Biochemist: An arginine on one of the target's helices meets both helices of our 72-residue minibinder. The target is an antibiotic biosynthesis monooxygenase family protein from Gammaproteobacteria.

Its sequence is: MFVAVYEFEVKPGFESDFQKYWLEFTKGIYRQCGSLGSRLHQVSEHFYVGYAQWPDRMTWNEAKNIELGEEYQSAGDAMRACLVRSNTRFEMEVVSDYLQQEEALLEDLSG

The binder starts as: SEFLRRQIKALAELHRALKRKLQRLSEQAERAGGAERERLSEAMAITRAAIHKVGKGIDALIKELKAVEANQ

Here is the predicted structure of the unmutated complex.
Amino acid sequence: MFVAVYEFEVKPGFESDFQKYWLEFTKGIYRQCGSLGSRLHQVSEHFYVGYAQWPDRMTWNEAKNIELGEEYQSAGDAMRACLVRSNTRFEMEVVSDYLQQEEALLEDLSG
Amino acid sequence: SEFLRRQIKALAELHRALKRKLQRLSEQAERAGGAERERLSEAMAITRAAIHKVGKGIDALIKELKAVEANQ
């Protein structure tokens, strides 16, 4: 499993619009590009971090070549217009996973 | 609109299964070489295309559902 972590610096006053358009954009990515899901985090007033899970790096790379539906493309454009800057901070492979602790606890009890 | 909700659920299950398949193929490809890696890479490309197609289908059904419920 591959993980991309993004940093976002948002234009003052555009935070609500950024969050709205990010969500609409990520739905398109999730539905049409093979993403395993994502989460947006507020670090400070104008700084956000996005965490996105993918089946592998190739699926993440190939997503750049996928033409999204018009509404998702428009949401992405509107999201980018809210930003001062953005970048991919980390490109990571998952080596151990304990995020869903209830299932892991039940498996430990079984075995 | 009940029918559309059932269709969306069925496609969402398929969509999730295709993503799990892609993860399994990717793990196998990391350990493979030569012709086996090439075959796995082709299977992965086919699976990505299926995910994309099913995802577009889900989106189209969601749009249809919203239109039906807006007229109720």

Structural biologist: That is the target's Arg31. Every structure and binding verdict here comes from computation, not from experiment.

Biochemist: What does isoleucine 51 to valine do, on the binder's second helix?

Structural biologist: Predicted affinity is about the same. Either side chain only grazes the target's Arg31 and Gly34. Binder Ser26 loses its hydrogen bond to target Asp56, at no evident cost. The starting design remains the current lead.

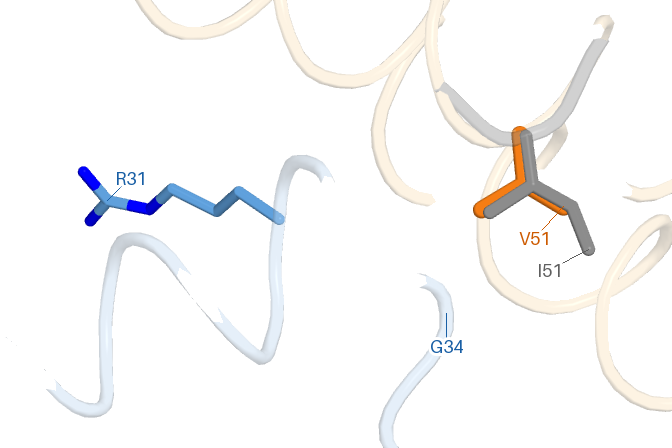
Isoleucine 51 to valine, with the old side chain gray, the new one orange, and target Arg31 and Gly34 blue. Each close-up shows one of several predicted models, with close polar atoms joined by dashes; the text counts only contacts that most of the models share.

Biochemist: And lysine 56 to glutamate, on the same helix?

Structural biologist: Computed binding holds steady, so the lysine stays. It rests against target Gln32, which glutamate hardly reaches. Positive charge seems dispensable here.

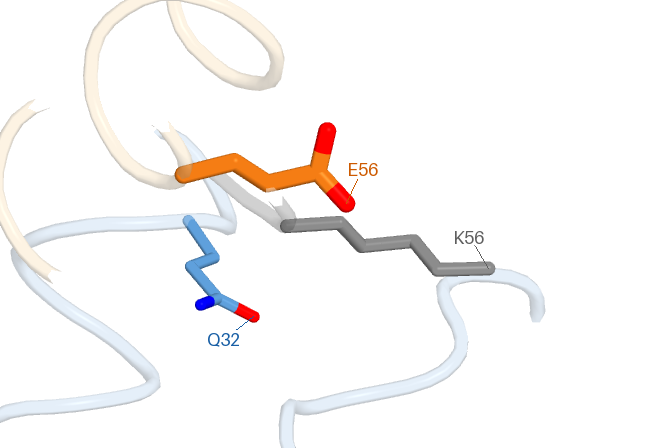
Lysine 56 to glutamate, beside target Gln32.

Biochemist: Further along, what about lysine 63 to isoleucine?

Structural biologist: Predicted affinity is essentially unchanged, and the swap is not kept. A salt bridge with target Glu71 gives way to a glancing contact, suggesting that the bridge adds little.

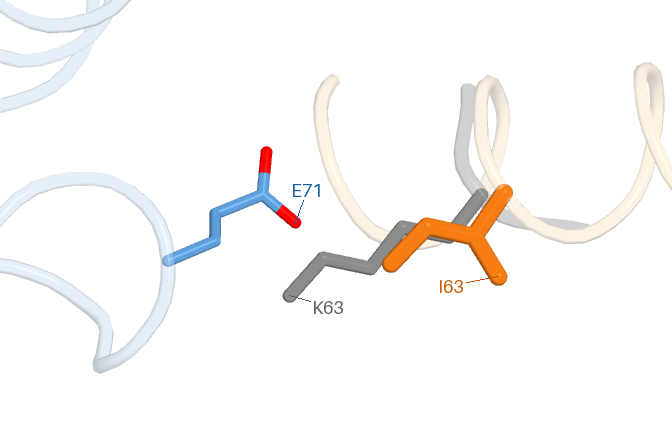
Lysine 63 to isoleucine, near target Glu71.

Biochemist: On the first helix, how does histidine 15 to tyrosine fare?

Structural biologist: Predicted affinity decreases sharply. Histidine lies against the target's Tyr30 and Arg31 and hydrogen-bonds to the Arg31 backbone. The variant cannot be placed reliably on the target, so tyrosine's extra bulk is only a possible cause.

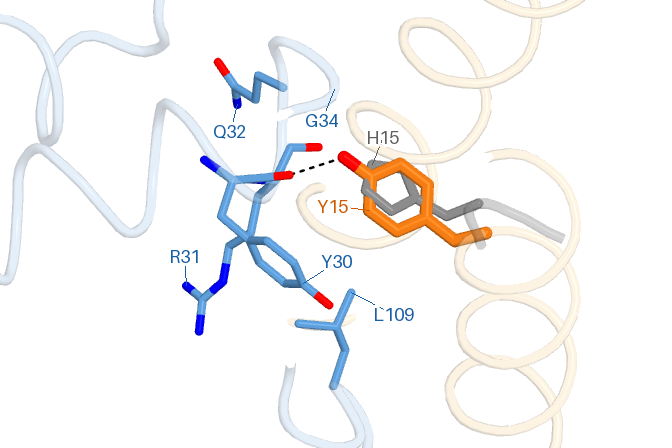
Histidine 15 to tyrosine, with target Tyr30, Arg31, Gln32, Gly34 and Leu109.

Biochemist: Back on the second helix, aspartate 59 to glutamate?

Structural biologist: Computed binding goes down. Both acids form a salt bridge with target Arg31, and both touch and hydrogen-bond to target Tyr72. The longer glutamate also brings its charge near target Glu71, and the binder's Ser26 hydrogen bond is lost. Repulsion or a poorer fit may be responsible.

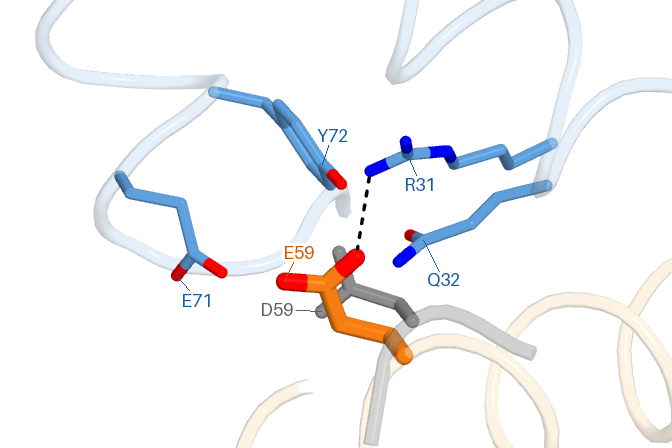
Aspartate 59 to glutamate, among target Arg31, Gln32, Glu71 and Tyr72.

Biochemist: And aspartate 59 to leucine?

Structural biologist: That is predicted to destabilize the complex too. Leucine still meets target Tyr72 but makes neither the salt bridge nor the hydrogen bond, and binder His15 loses contact with target Tyr30. The two variants suggest that both charge and length matter, and aspartate stays.

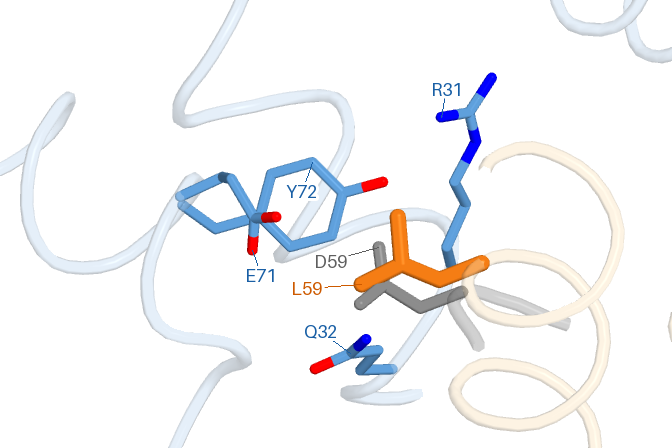
Aspartate 59 to leucine, among target Arg31, Gln32, Glu71 and Tyr72.

Biochemist: What happens with lysine 56 to valine?

Structural biologist: Predicted affinity increases, and this variant becomes the current lead. Valine sits against target Gln32 just as lysine does, so the contacts alone don't explain the gain. Perhaps a compact, nonpolar side chain settles there with less loss of freedom than flexible lysine or glutamate.

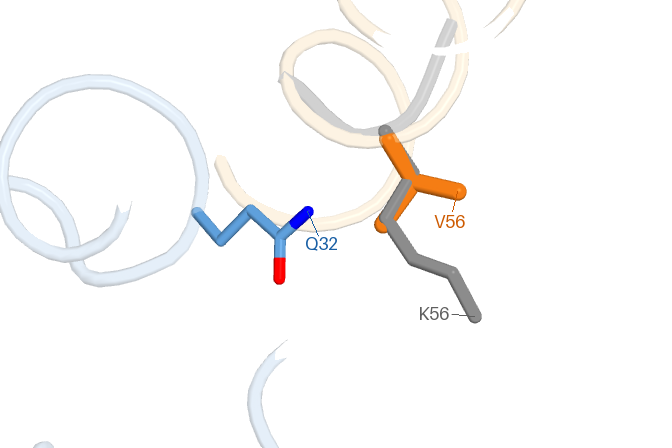
Lysine 56 to valine, beside target Gln32.

Biochemist: With Val56 in place, what about lysine 19 to serine, on the first helix?

Structural biologist: Predicted affinity is far lower. Lysine hydrogen-bonds to the backbone of target Tyr30 and Ser35 while lying along Gly34 and Leu36. Serine merely brushes Leu36, apparently too short to reach those backbone oxygens. A new hydrogen bond from binder His15 to the target's Tyr30 backbone does not compensate.

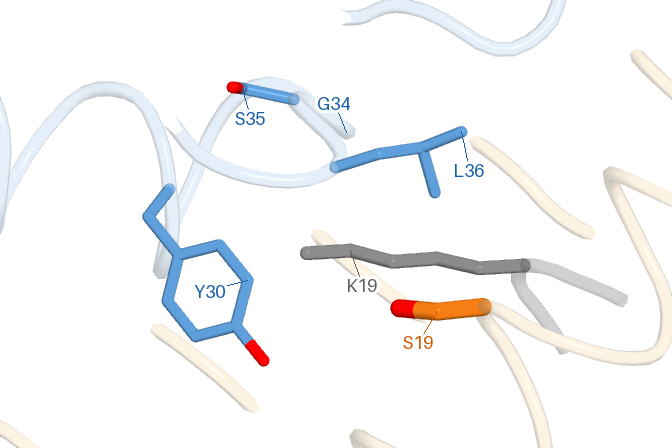
Lysine 19 to serine, with target Tyr30, Gly34, Ser35 and Leu36.

Biochemist: How about histidine 15 to phenylalanine?

Structural biologist: Computed binding goes down steeply. Phenylalanine keeps the contacts with target Tyr30 and Arg31 but cannot hydrogen-bond to the Arg31 backbone, and the binder's Ser26 bond also disappears. Taken with tyrosine, this suggests that the site needs histidine's small ring and well-placed nitrogen.

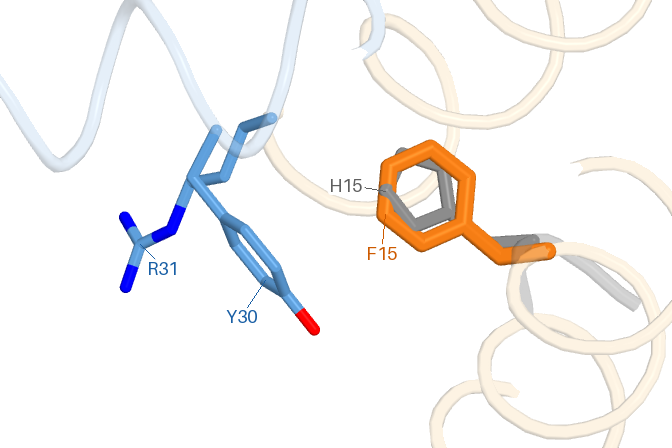
Histidine 15 to phenylalanine, beside target Tyr30 and Arg31.

Biochemist: One helical turn earlier, alanine 12 to glutamine?

Structural biologist: The swap is predicted to stabilize the complex, so Gln12 joins Val56 in the current lead. Alanine has no lasting contact with the target, whereas glutamine reaches Leu106 in a target loop. That contact is not necessarily the cause.

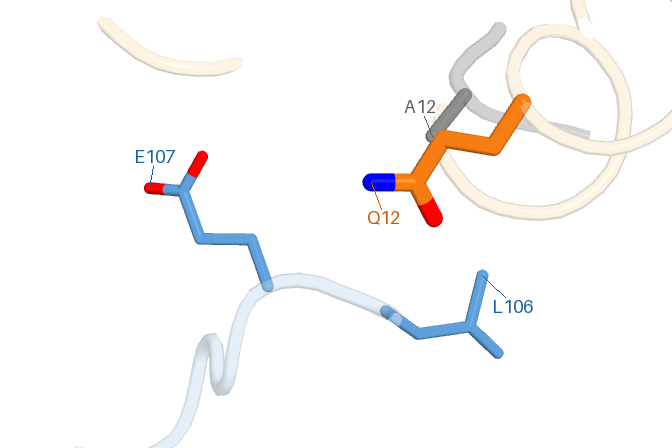
Alanine 12 to glutamine, near target Leu106 and Glu107.

Biochemist: What does arginine 16 to glutamate do, on that same helix?

Structural biologist: Predicted affinity decreases greatly. Arginine has no steady partner on the target, and glutamate gains a hydrogen bond to target Tyr30. But the binder shifts, its His15 losing contact with target Tyr30 and its Gln23 with target Leu36. The charge reversal may favor a position that suits the wider interface poorly.

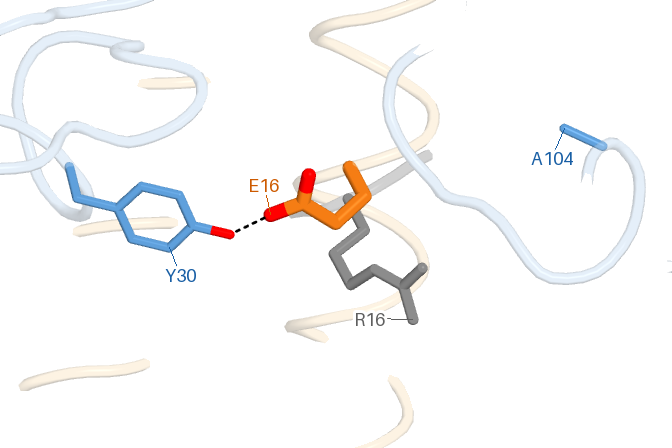
Arginine 16 to glutamate, with target Tyr30 and Ala104.

Biochemist: And glutamine 12 to serine?

Structural biologist: Computed binding is about level, so Gln12 stays. Serine gives up target Leu106 and finds no stable replacement, while binder Arg48 picks up target Met58. Either that compensates, or touching Leu106 does not explain glutamine's advantage over alanine.

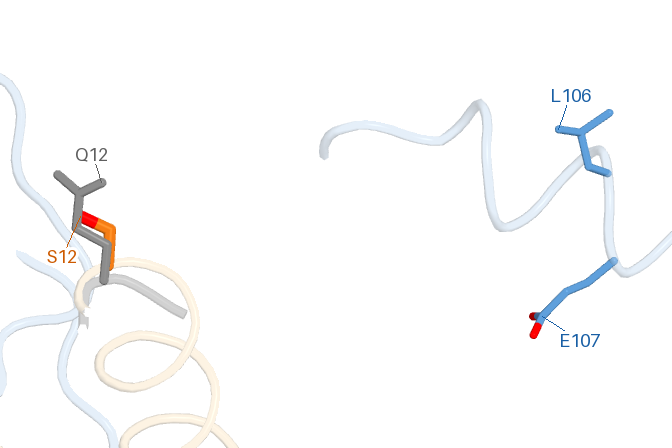
Glutamine 12 to serine, near target Leu106 and Glu107.

Biochemist: On the second helix, what about arginine 48 to tyrosine?

Structural biologist: Predicted affinity is lower. Tyrosine retains arginine's contact with target Thr59 and adds Glu62. Elsewhere, binder Lys19 gains target Ser35, while binder Gln23 loses target Leu36. That loss, or removing a positive charge near an acid, might outweigh the added packing.

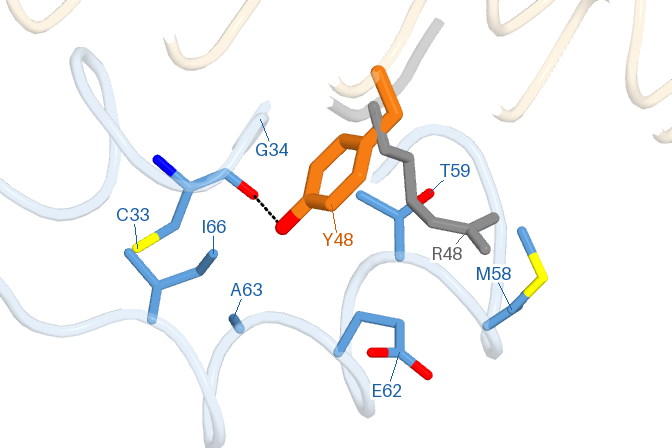
Arginine 48 to tyrosine, with target residues including Met58, Thr59, Glu62 and Ile66.

Biochemist: How does glutamine 23 to tryptophan fare, on the first helix?

Structural biologist: It is predicted to destabilize the complex. Glutamine nestles against target Leu36 and Pro55, and tryptophan leaves both for target Met1. Binder Lys19 again gains target Ser35, without rescuing the variant. The large ring probably fits this patch badly.

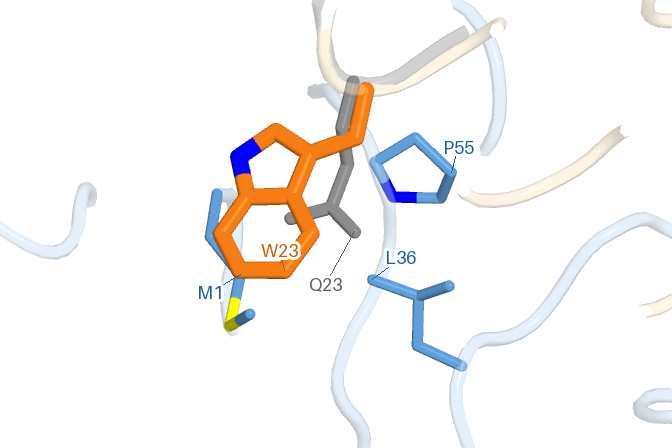
Glutamine 23 to tryptophan, with target Met1, Leu36 and Pro55.

Biochemist: And isoleucine 58 to alanine, on the second helix?

Structural biologist: Computed binding goes down a long way. In the current lead, isoleucine presses against target Arg31, while alanine makes no persistent contact. Arginine has a hydrocarbon stem as well as a charged tip, so it plausibly benefits from nonpolar support.

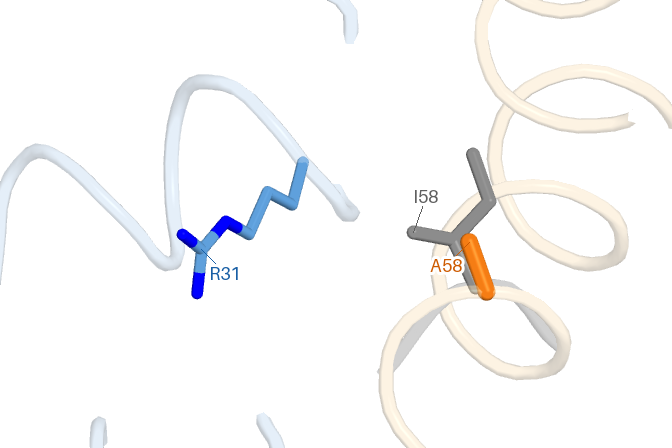
Isoleucine 58 to alanine, beside target Arg31.

Biochemist: What about glutamine 23 to isoleucine?

Structural biologist: Predicted affinity is higher, making this the current lead. Isoleucine touches the same target residues as glutamine, Leu36 and Pro55. Both are nonpolar, so a modest hydrocarbon side chain probably suits them better than an amide or bulky tryptophan. The gain comes despite binder Asp59 now lying near the like charge of target Glu71.

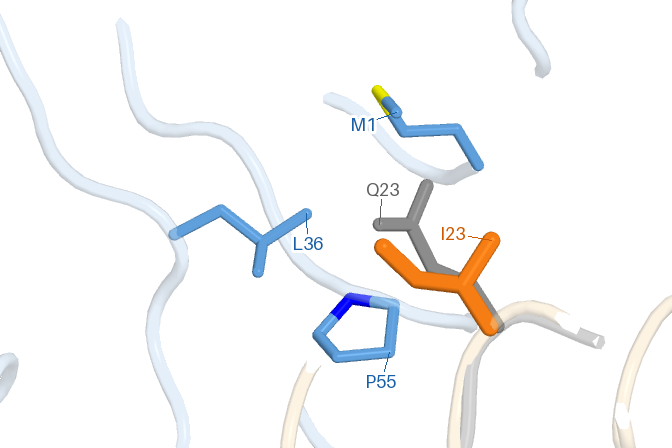
Glutamine 23 to isoleucine, with target Met1, Leu36 and Pro55.

Biochemist: Which design ranks best overall?

Structural biologist: That one, combining lysine 56 to valine, alanine 12 to glutamine and glutamine 23 to isoleucine. Its predicted affinity is far higher than the starting design's, and its interface is modelled with confidence.

Its sequence is: SEFLRRQIKALQELHRALKRKLIRLSEQAERAGGAERERLSEAMAITRAAIHKVGVGIDALIKELKAVEANQ

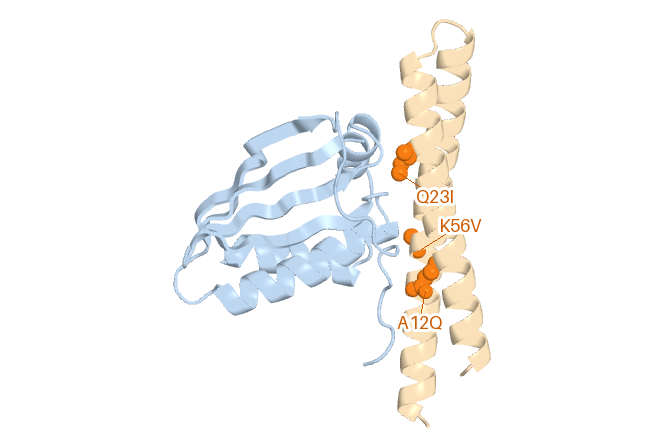
The whole final complex, with the target pale blue, the binder pale orange, and side chains that differ from the start as orange spheres.

Biochemist: So what does this target want from a binder?

Structural biologist: The predictions favor a binder that surrounds target Arg31 and hydrogen-bonds to the nearby backbone. On the binder, that means histidine at 15, a long lysine at 19, isoleucine's nonpolar bulk at 58 and a short acid at 59. They also favor isoleucine at 23 against target Leu36 and Pro55, and valine at 56 against target Gln32. Binder position 12 does about equally well with glutamine or serine, and 51 and 63 tolerate the swaps tried.

The predictions argue against larger rings at 15, tryptophan at 23, tyrosine at 48, small side chains at 19 or 58, and lengthening or neutralizing the acid at 59. They also favor keeping arginine over glutamate at 16, where a new hydrogen bond comes with a displaced binder.